Researcher: The target is the bacterial UPF0102 protein MROS_0533.

Target sequence: MGGVNKRERGNLGEEIACNYLINNGMTVIDRNYHYGHGEIDVICKDGDTIVFVEVKYRKSFKYGEPEFAITKSKQRQIRNIAEAYLYEKKITDCPCRIDVITIVHEAGKEPALNHYRDAF

Starting minibinder: SKEEAVRRIIRFFENQLKKHGDKYRNAYELFLKQVEKGQEREQLIHFFAFLMDDPLSGGEKNEDYDKLFKELQ

This is the structural model for those sequences.
């Protein structure tokens, strides 16, 4: 029961992000790609460019959800996973970038989404 | 204004580098990258907020950040 609620909340942030990416002309090609000890939330194409997307979902702008912070360790992890994805899928000579989508969803308000292109 | 907000956040990061060494250097570099890419004032302030919520720093409260973020609202 508890795992379903966590998965539903995680899905909400990712669903909002995926809808945004699609509405902005991108194609979602994979989700929750795992490698080693981490994962990339969303992988999409923006024209010929492969875009690796980290989604950060919060209920407020205040402290209190540190697991969603943007850190140097997370940067390095995402880069390693992105490289693994390209190798596994045998993708070469393709432009790539890493984006961050932040979503702040305060109670009673519409989600506030920001897209930070090429953030890493 | 965007220029004023950016100046104040840069000053914040420079002061943190003096106080805490490299603790906030990664956040500062990522912030500057988004300024260079032409993000608007509100997006930069929101990104600043996400950068300052760093779990690897032990979740330490930063009074300078709290004051600045409030003033930027």

Modeller: All the structures and changes in binding here are computed predictions, not measurements.

Researcher: What does Q to T at binder position 39 do?

Modeller: It is predicted to be harmless but no help, so the starting design remains our reference. In a binder loop, Q39 hydrogen-bonds to the backbone of target H115 and rests against Y116. The shorter threonine keeps no lasting contact, which suggests those interactions are dispensable.

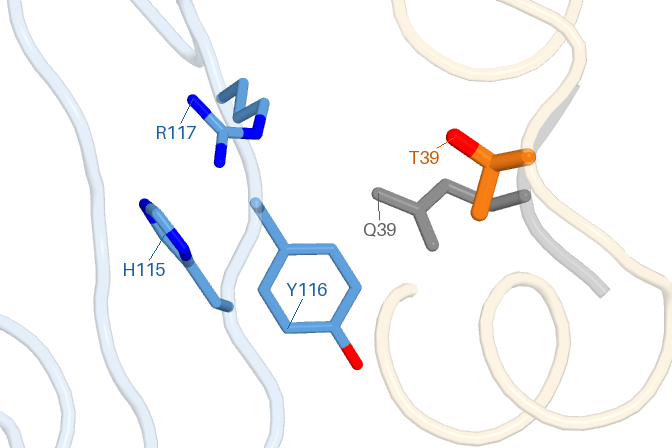
Q to T at position 39, with the old side chain gray, the new one orange, and target H115, Y116 and R117 blue. Only one of the repeated predictions is pictured each time, with dashes for its possible hydrogen bonds; the description keeps to bonds found in a majority of the models.

Researcher: And F to T at position 50, in the binder's third helix?

Modeller: That is predicted to diminish binding, and we keep F50. Its ring lies against target K56, R58, T102 and V104, whereas the threonine version has no reliably placed complex. A small polar side chain probably cannot cover the nonpolar parts of those residues.

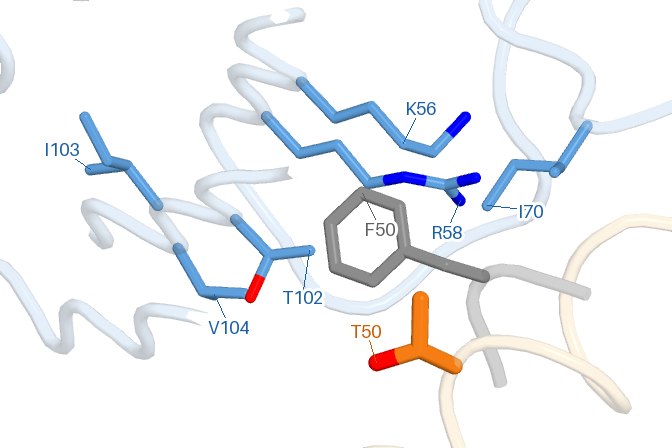
F to T at position 50, among target K56, R58, I70, T102 and V104.

Researcher: What about Q to W at position 39?

Modeller: The design is predicted to bind worse, so the reference stands. Glutamine reaches target H115 and Y116, but with tryptophan the binder's placement becomes uncertain. Since threonine gives up those contacts at no apparent cost, the bulky ring is the likelier problem.

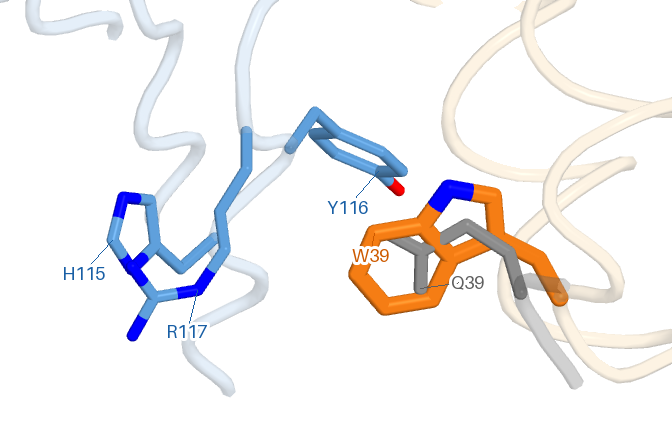
Q to W at position 39, beside target H115, Y116 and R117.

Researcher: This step pairs D to G at position 53 with S to P at position 57. How does it fare?

Modeller: The pair is predicted to boost binding and becomes the reference. Binder D53, in the third helix, forms a salt bridge with target R58 and leans on Y63, while glycine only grazes that region. Loop position 57 has no stable target contact as either residue, and binder P55 loses its contact with target T71. The contacts do not explain the gain, and neither edit can be credited alone.

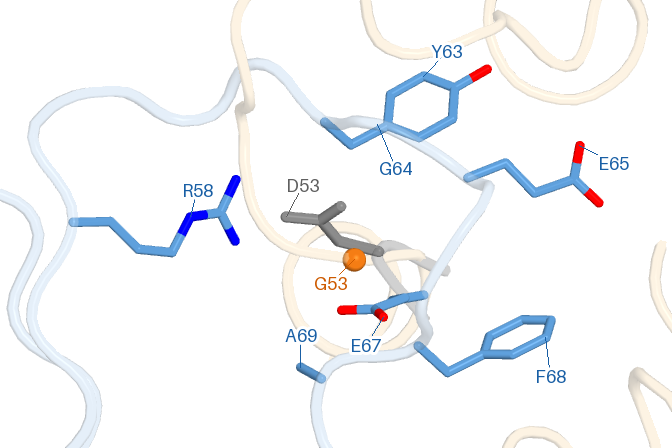
D to G at position 53, near target R58, Y63, G64 and A69.

Researcher: In the second helix, what comes of K to N at position 37?

Modeller: It is predicted to be helpful and is carried forward. Binder K37 makes a salt bridge with target D118; asparagine instead hydrogen-bonds to the backbone of R117 and D118, while binder K33 loses its own bond to the D118 backbone. A short amide, able to both donate and accept hydrogen bonds, may suit this stretch better than a long, flexible lysine.

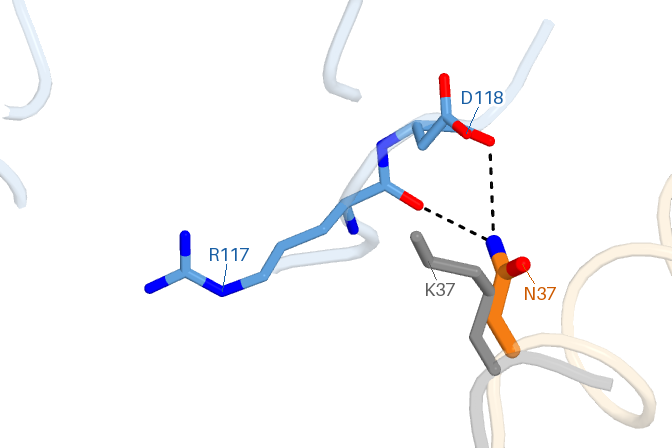
K to N at position 37, with target R117 and D118.

Researcher: Suppose Q to N at position 39 comes with G to D at position 53?

Modeller: Together they are predicted to be harmful, and neither is kept. Binder N39 only skims target H115 and Y116. Binder D53 regains its salt bridge with target R58 and meets A69, replacing a backbone hydrogen bond that glycine makes to target G64 in this comparison. The binder also shifts, and its N26 and N37 lose bonds to the backbone of target I70 and D118, respectively. Those losses may outweigh the salt bridge, though either edit could be responsible.

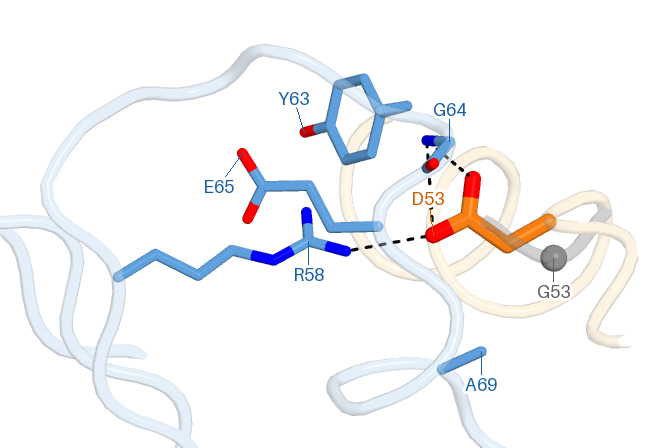
G to D at position 53, near target R58, G64 and A69, with the old binder overlaid on the new pose.

Researcher: How about F to Y at position 50 with L to A at position 51?

Modeller: This version is predicted to bind far worse and is dropped. Tyrosine retains the ring's contacts with target K56, I70 and T102 and adds V100, but its backbone no longer bonds to target R58. Position 51 scarcely reaches target A69 either way. Further off, binder Q34 and Q39 lose their bonds to the target backbone. Burying a hydroxyl could be costly, or trimming leucine could loosen the binder's own packing; this step cannot separate the two.

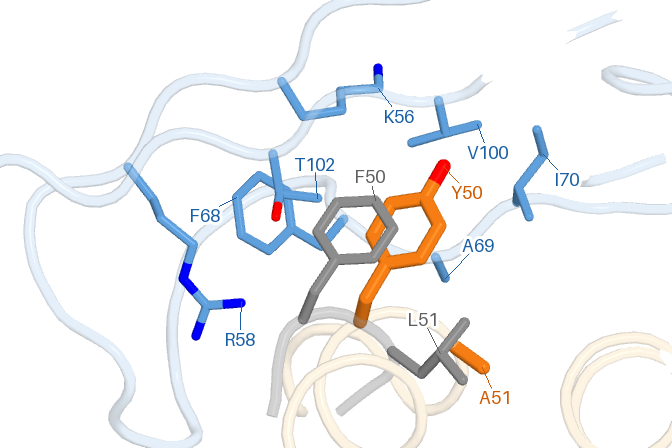
F to Y at position 50 and L to A at position 51, with target K56, R58, A69, I70, V100 and T102.

Researcher: What does F to I at position 47 do?

Modeller: It is predicted to diminish binding sharply, so F47 stays. Both residues sit against target Y116 and hydrogen-bond to it through the third helix's backbone. The differences lie elsewhere: binder Q34 loses its bond to the backbone of target R117, and binder F50 trades target I70 for V104. My inference is that the flat ring supports the surrounding interface in a way that branched isoleucine cannot, although both are hydrophobic.

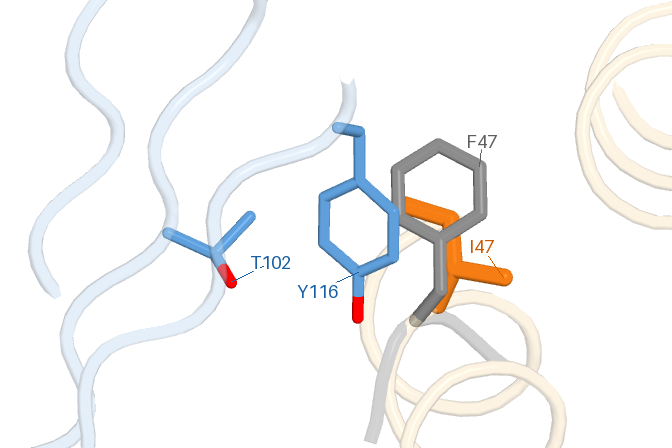
F to I at position 47, beside target T102 and Y116.

Researcher: And Q to Y at position 43, together with F to V at position 69?

Modeller: The combination is predicted to be harmful, leaving the reference unchanged. The backbone of binder Q43, in the third helix, bonds to target Y116; tyrosine instead presses against Y116 and bonds to the R117 backbone. The binder moves and picks up some contacts, but its N37 loses its bonds to target R117 and D118, which may be the cost. Position 69, in the fourth helix, never settles against the target, though shrinking it could affect the fold.

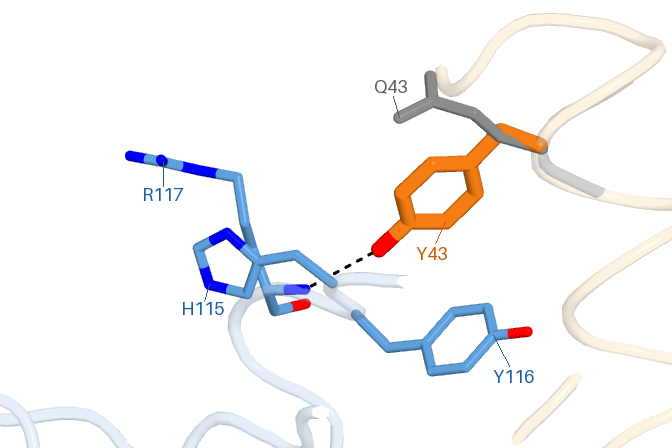
Q to Y at position 43, near target H115, Y116 and R117, with the old binder superimposed on the new pose.

Researcher: What happens with Q to T at position 39 on the current reference?

Modeller: Here it is predicted to boost binding, and it is adopted. As before, glutamine's contacts with target H115 and Y116 disappear and threonine makes no lasting replacement, so the contacts offer no explanation. The binder now differs at positions 37, 53 and 57, showing that an edit's predicted effect can depend on the rest of the sequence.

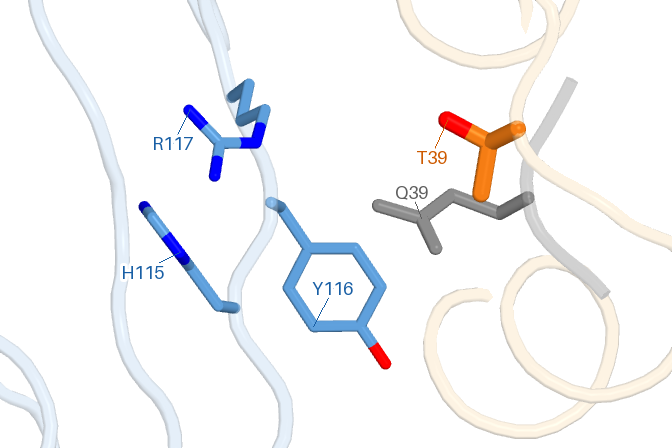
Q to T at position 39, alongside target H115, Y116 and R117.

Researcher: How does G to W at position 53 compare?

Modeller: Binding is predicted to stay about the same, so glycine remains. Where glycine just brushes target R58, tryptophan spreads over R58 and the target loop from F61 to E65, and binder K61 gains contact with target Y63. There seems to be room for a large residue, but more contact need not improve predicted binding.

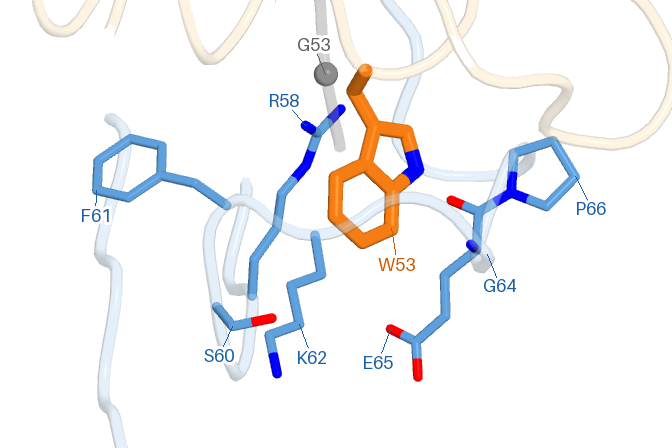
G to W at position 53, with target R58, F61, K62, G64 and E65.

Researcher: What about D to N at position 54 plus P to V at position 55?

Modeller: That design is predicted to bind worse and is set aside. Binder D54, near the end of the third helix, has a salt bridge with target R58 and a backbone hydrogen bond with G64. Neutral asparagine has neither and lies against target A69, while valine loses proline's faint contact with target Y63 and G64. Other binder residues gather on Y63, but binder L30 leaves target F120. The lost charge is a plausible cause, though it is not isolated.

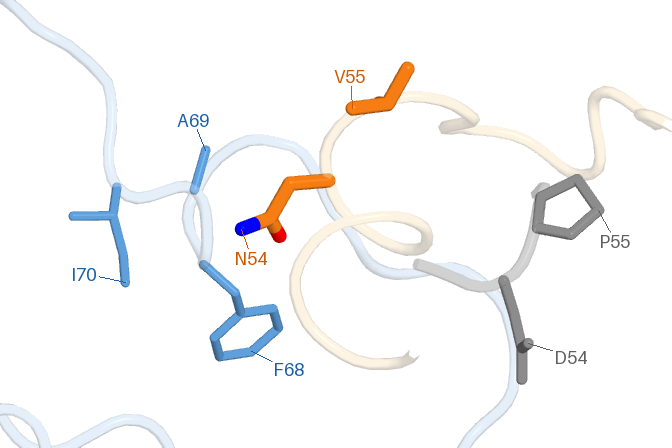
D to N at position 54 and P to V at position 55, near target F68, A69 and I70, with the old binder overlaid on the new pose.

Researcher: And A to F at position 49 plus P to V at position 55?

Modeller: This pairing is predicted to be helpful, and both edits enter the reference. Binder A49, in the third helix, has no regular partner, whereas phenylalanine reaches target F61. Valine again makes no lasting contact. Binder D54 gains contact with target A69, and binder F50 loses target I70. Packing between the two aromatic rings could explain the gain, but valine may contribute too.

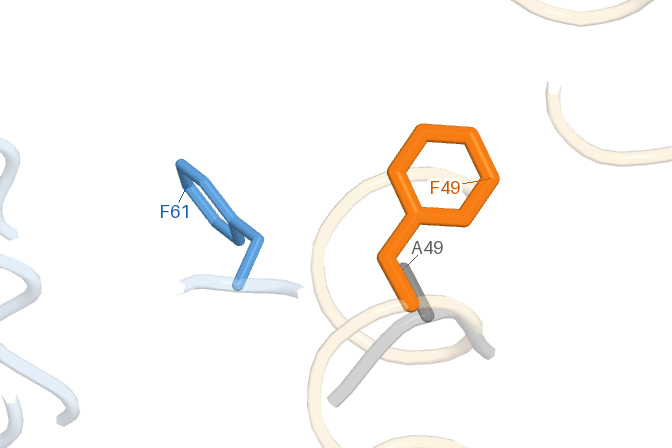
A to F at position 49, beside target F61.

Researcher: What is the effect of N to K at position 37?

Modeller: Restoring lysine is predicted to diminish binding, so N37 stays. The bonds to the backbone of target R117 and D118 give way to packing and a salt bridge with D118. Binder K33 loses its own salt bridge there, and binder T39 loses a contact it now has with target Y116. The lysines may compete for one carboxylate, and the result agrees with the earlier preference for asparagine.

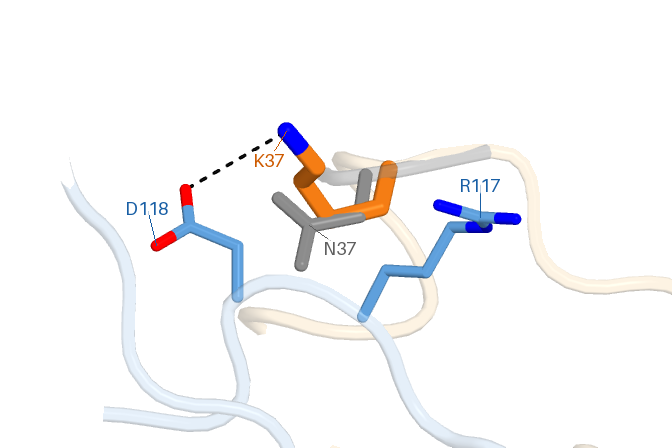
N to K at position 37, with target R117 and D118.

Researcher: And G to T at position 58?

Modeller: It is predicted to be harmless, with no gain to carry forward. Glycine in this binder loop lightly brushes target Y63 and G64, and threonine brushes only G64. The position appears too peripheral for this edit to matter.

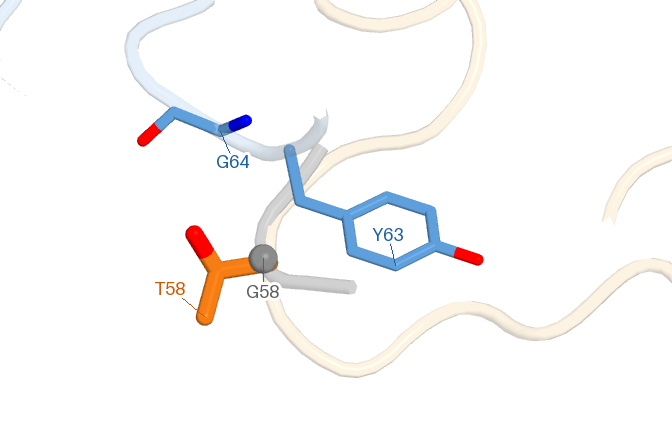
G to T at position 58, near target Y63 and G64.

Researcher: How does L to T at position 30 fare with F to Y at position 50?

Modeller: The two are predicted to be very harmful, and the reference holds. Binder L30, in the second helix, nestles against target I70 and F120, while threonine hardly reaches Q75 and A119. Binder Y50 keeps target R58 and T102, leaves K56, and meets Y63, F68 and I70. The binder shifts, gaining some contacts but breaking the salt bridge from its E29 to target K72. Both edits add polarity where hydrophobic packing seems preferred, though their shares are unknown.

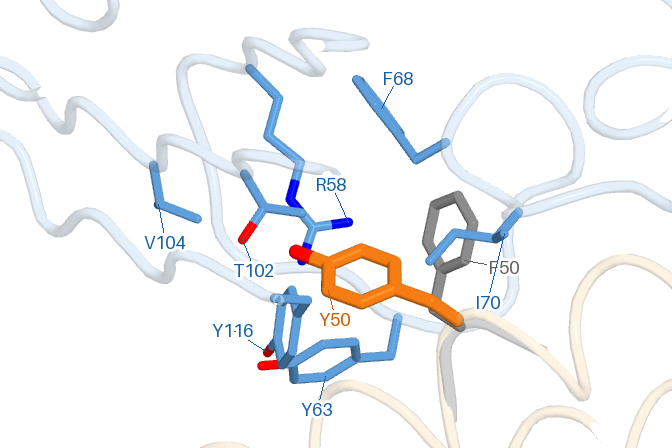
F to Y at position 50, among target R58, Y63, F68, I70 and T102, with the old binder superimposed on the new pose.

Researcher: What does G to D at position 59 do?

Modeller: It is predicted to leave binding essentially unchanged and is not kept. This loop glycine only grazes target Y63, and aspartate finds no stable partner, so its charge probably faces solvent.

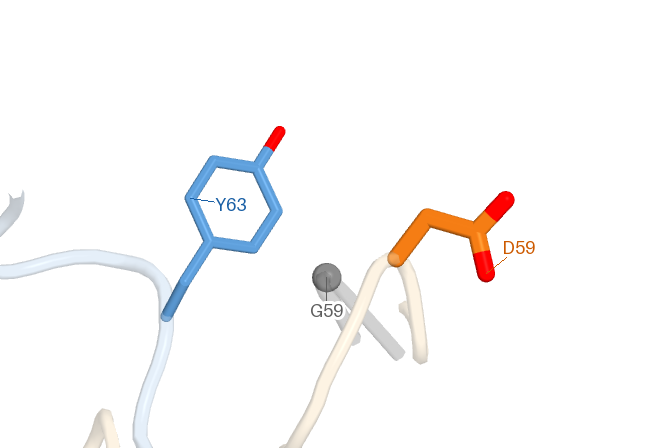
G to D at position 59, near target Y63.

Researcher: Which design is best overall?

Modeller: The current reference, which is predicted to bind far better than the start and has a confidently modelled interface. It carries N37, T39, F49, G53, V55 and P57.

Its sequence: SKEEAVRRIIRFFENQLKKHGDKYRNAYELFLKQVENGTEREQLIHFFFFLMGDVLPGGEKNEDYDKLFKELQ

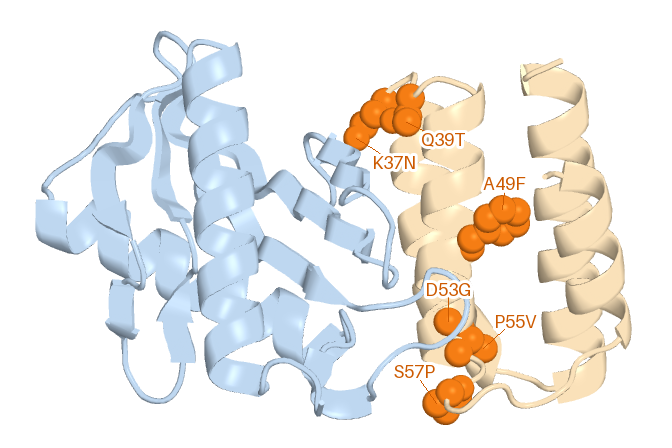
The whole final complex, with the target pale blue, the binder pale orange and side chains that differ from the start as orange spheres.

Researcher: So what does this target want from a binder?

Modeller: The predictions favor phenylalanines along the binder's third helix: F47 against target Y116, and F50 against target K56, R58 and T102. Binder F49 on target F61 and binder L30 on target I70 and F120 extend that hydrophobic surface, though their evidence comes from paired edits.

Around it, they favor a short amide at position 37 for the backbone of target R117 and D118, and probably an acid at 54 for target R58. Threonine suits position 39 in the later designs, and 53 accepts glycine or tryptophan.

They argue against isoleucine at 47, threonine at 50, tryptophan at 39 and lysine at 37. With less certainty, because other edits accompany them, they also argue against tyrosine at 43 or 50, threonine at 30 and aspartate at 53.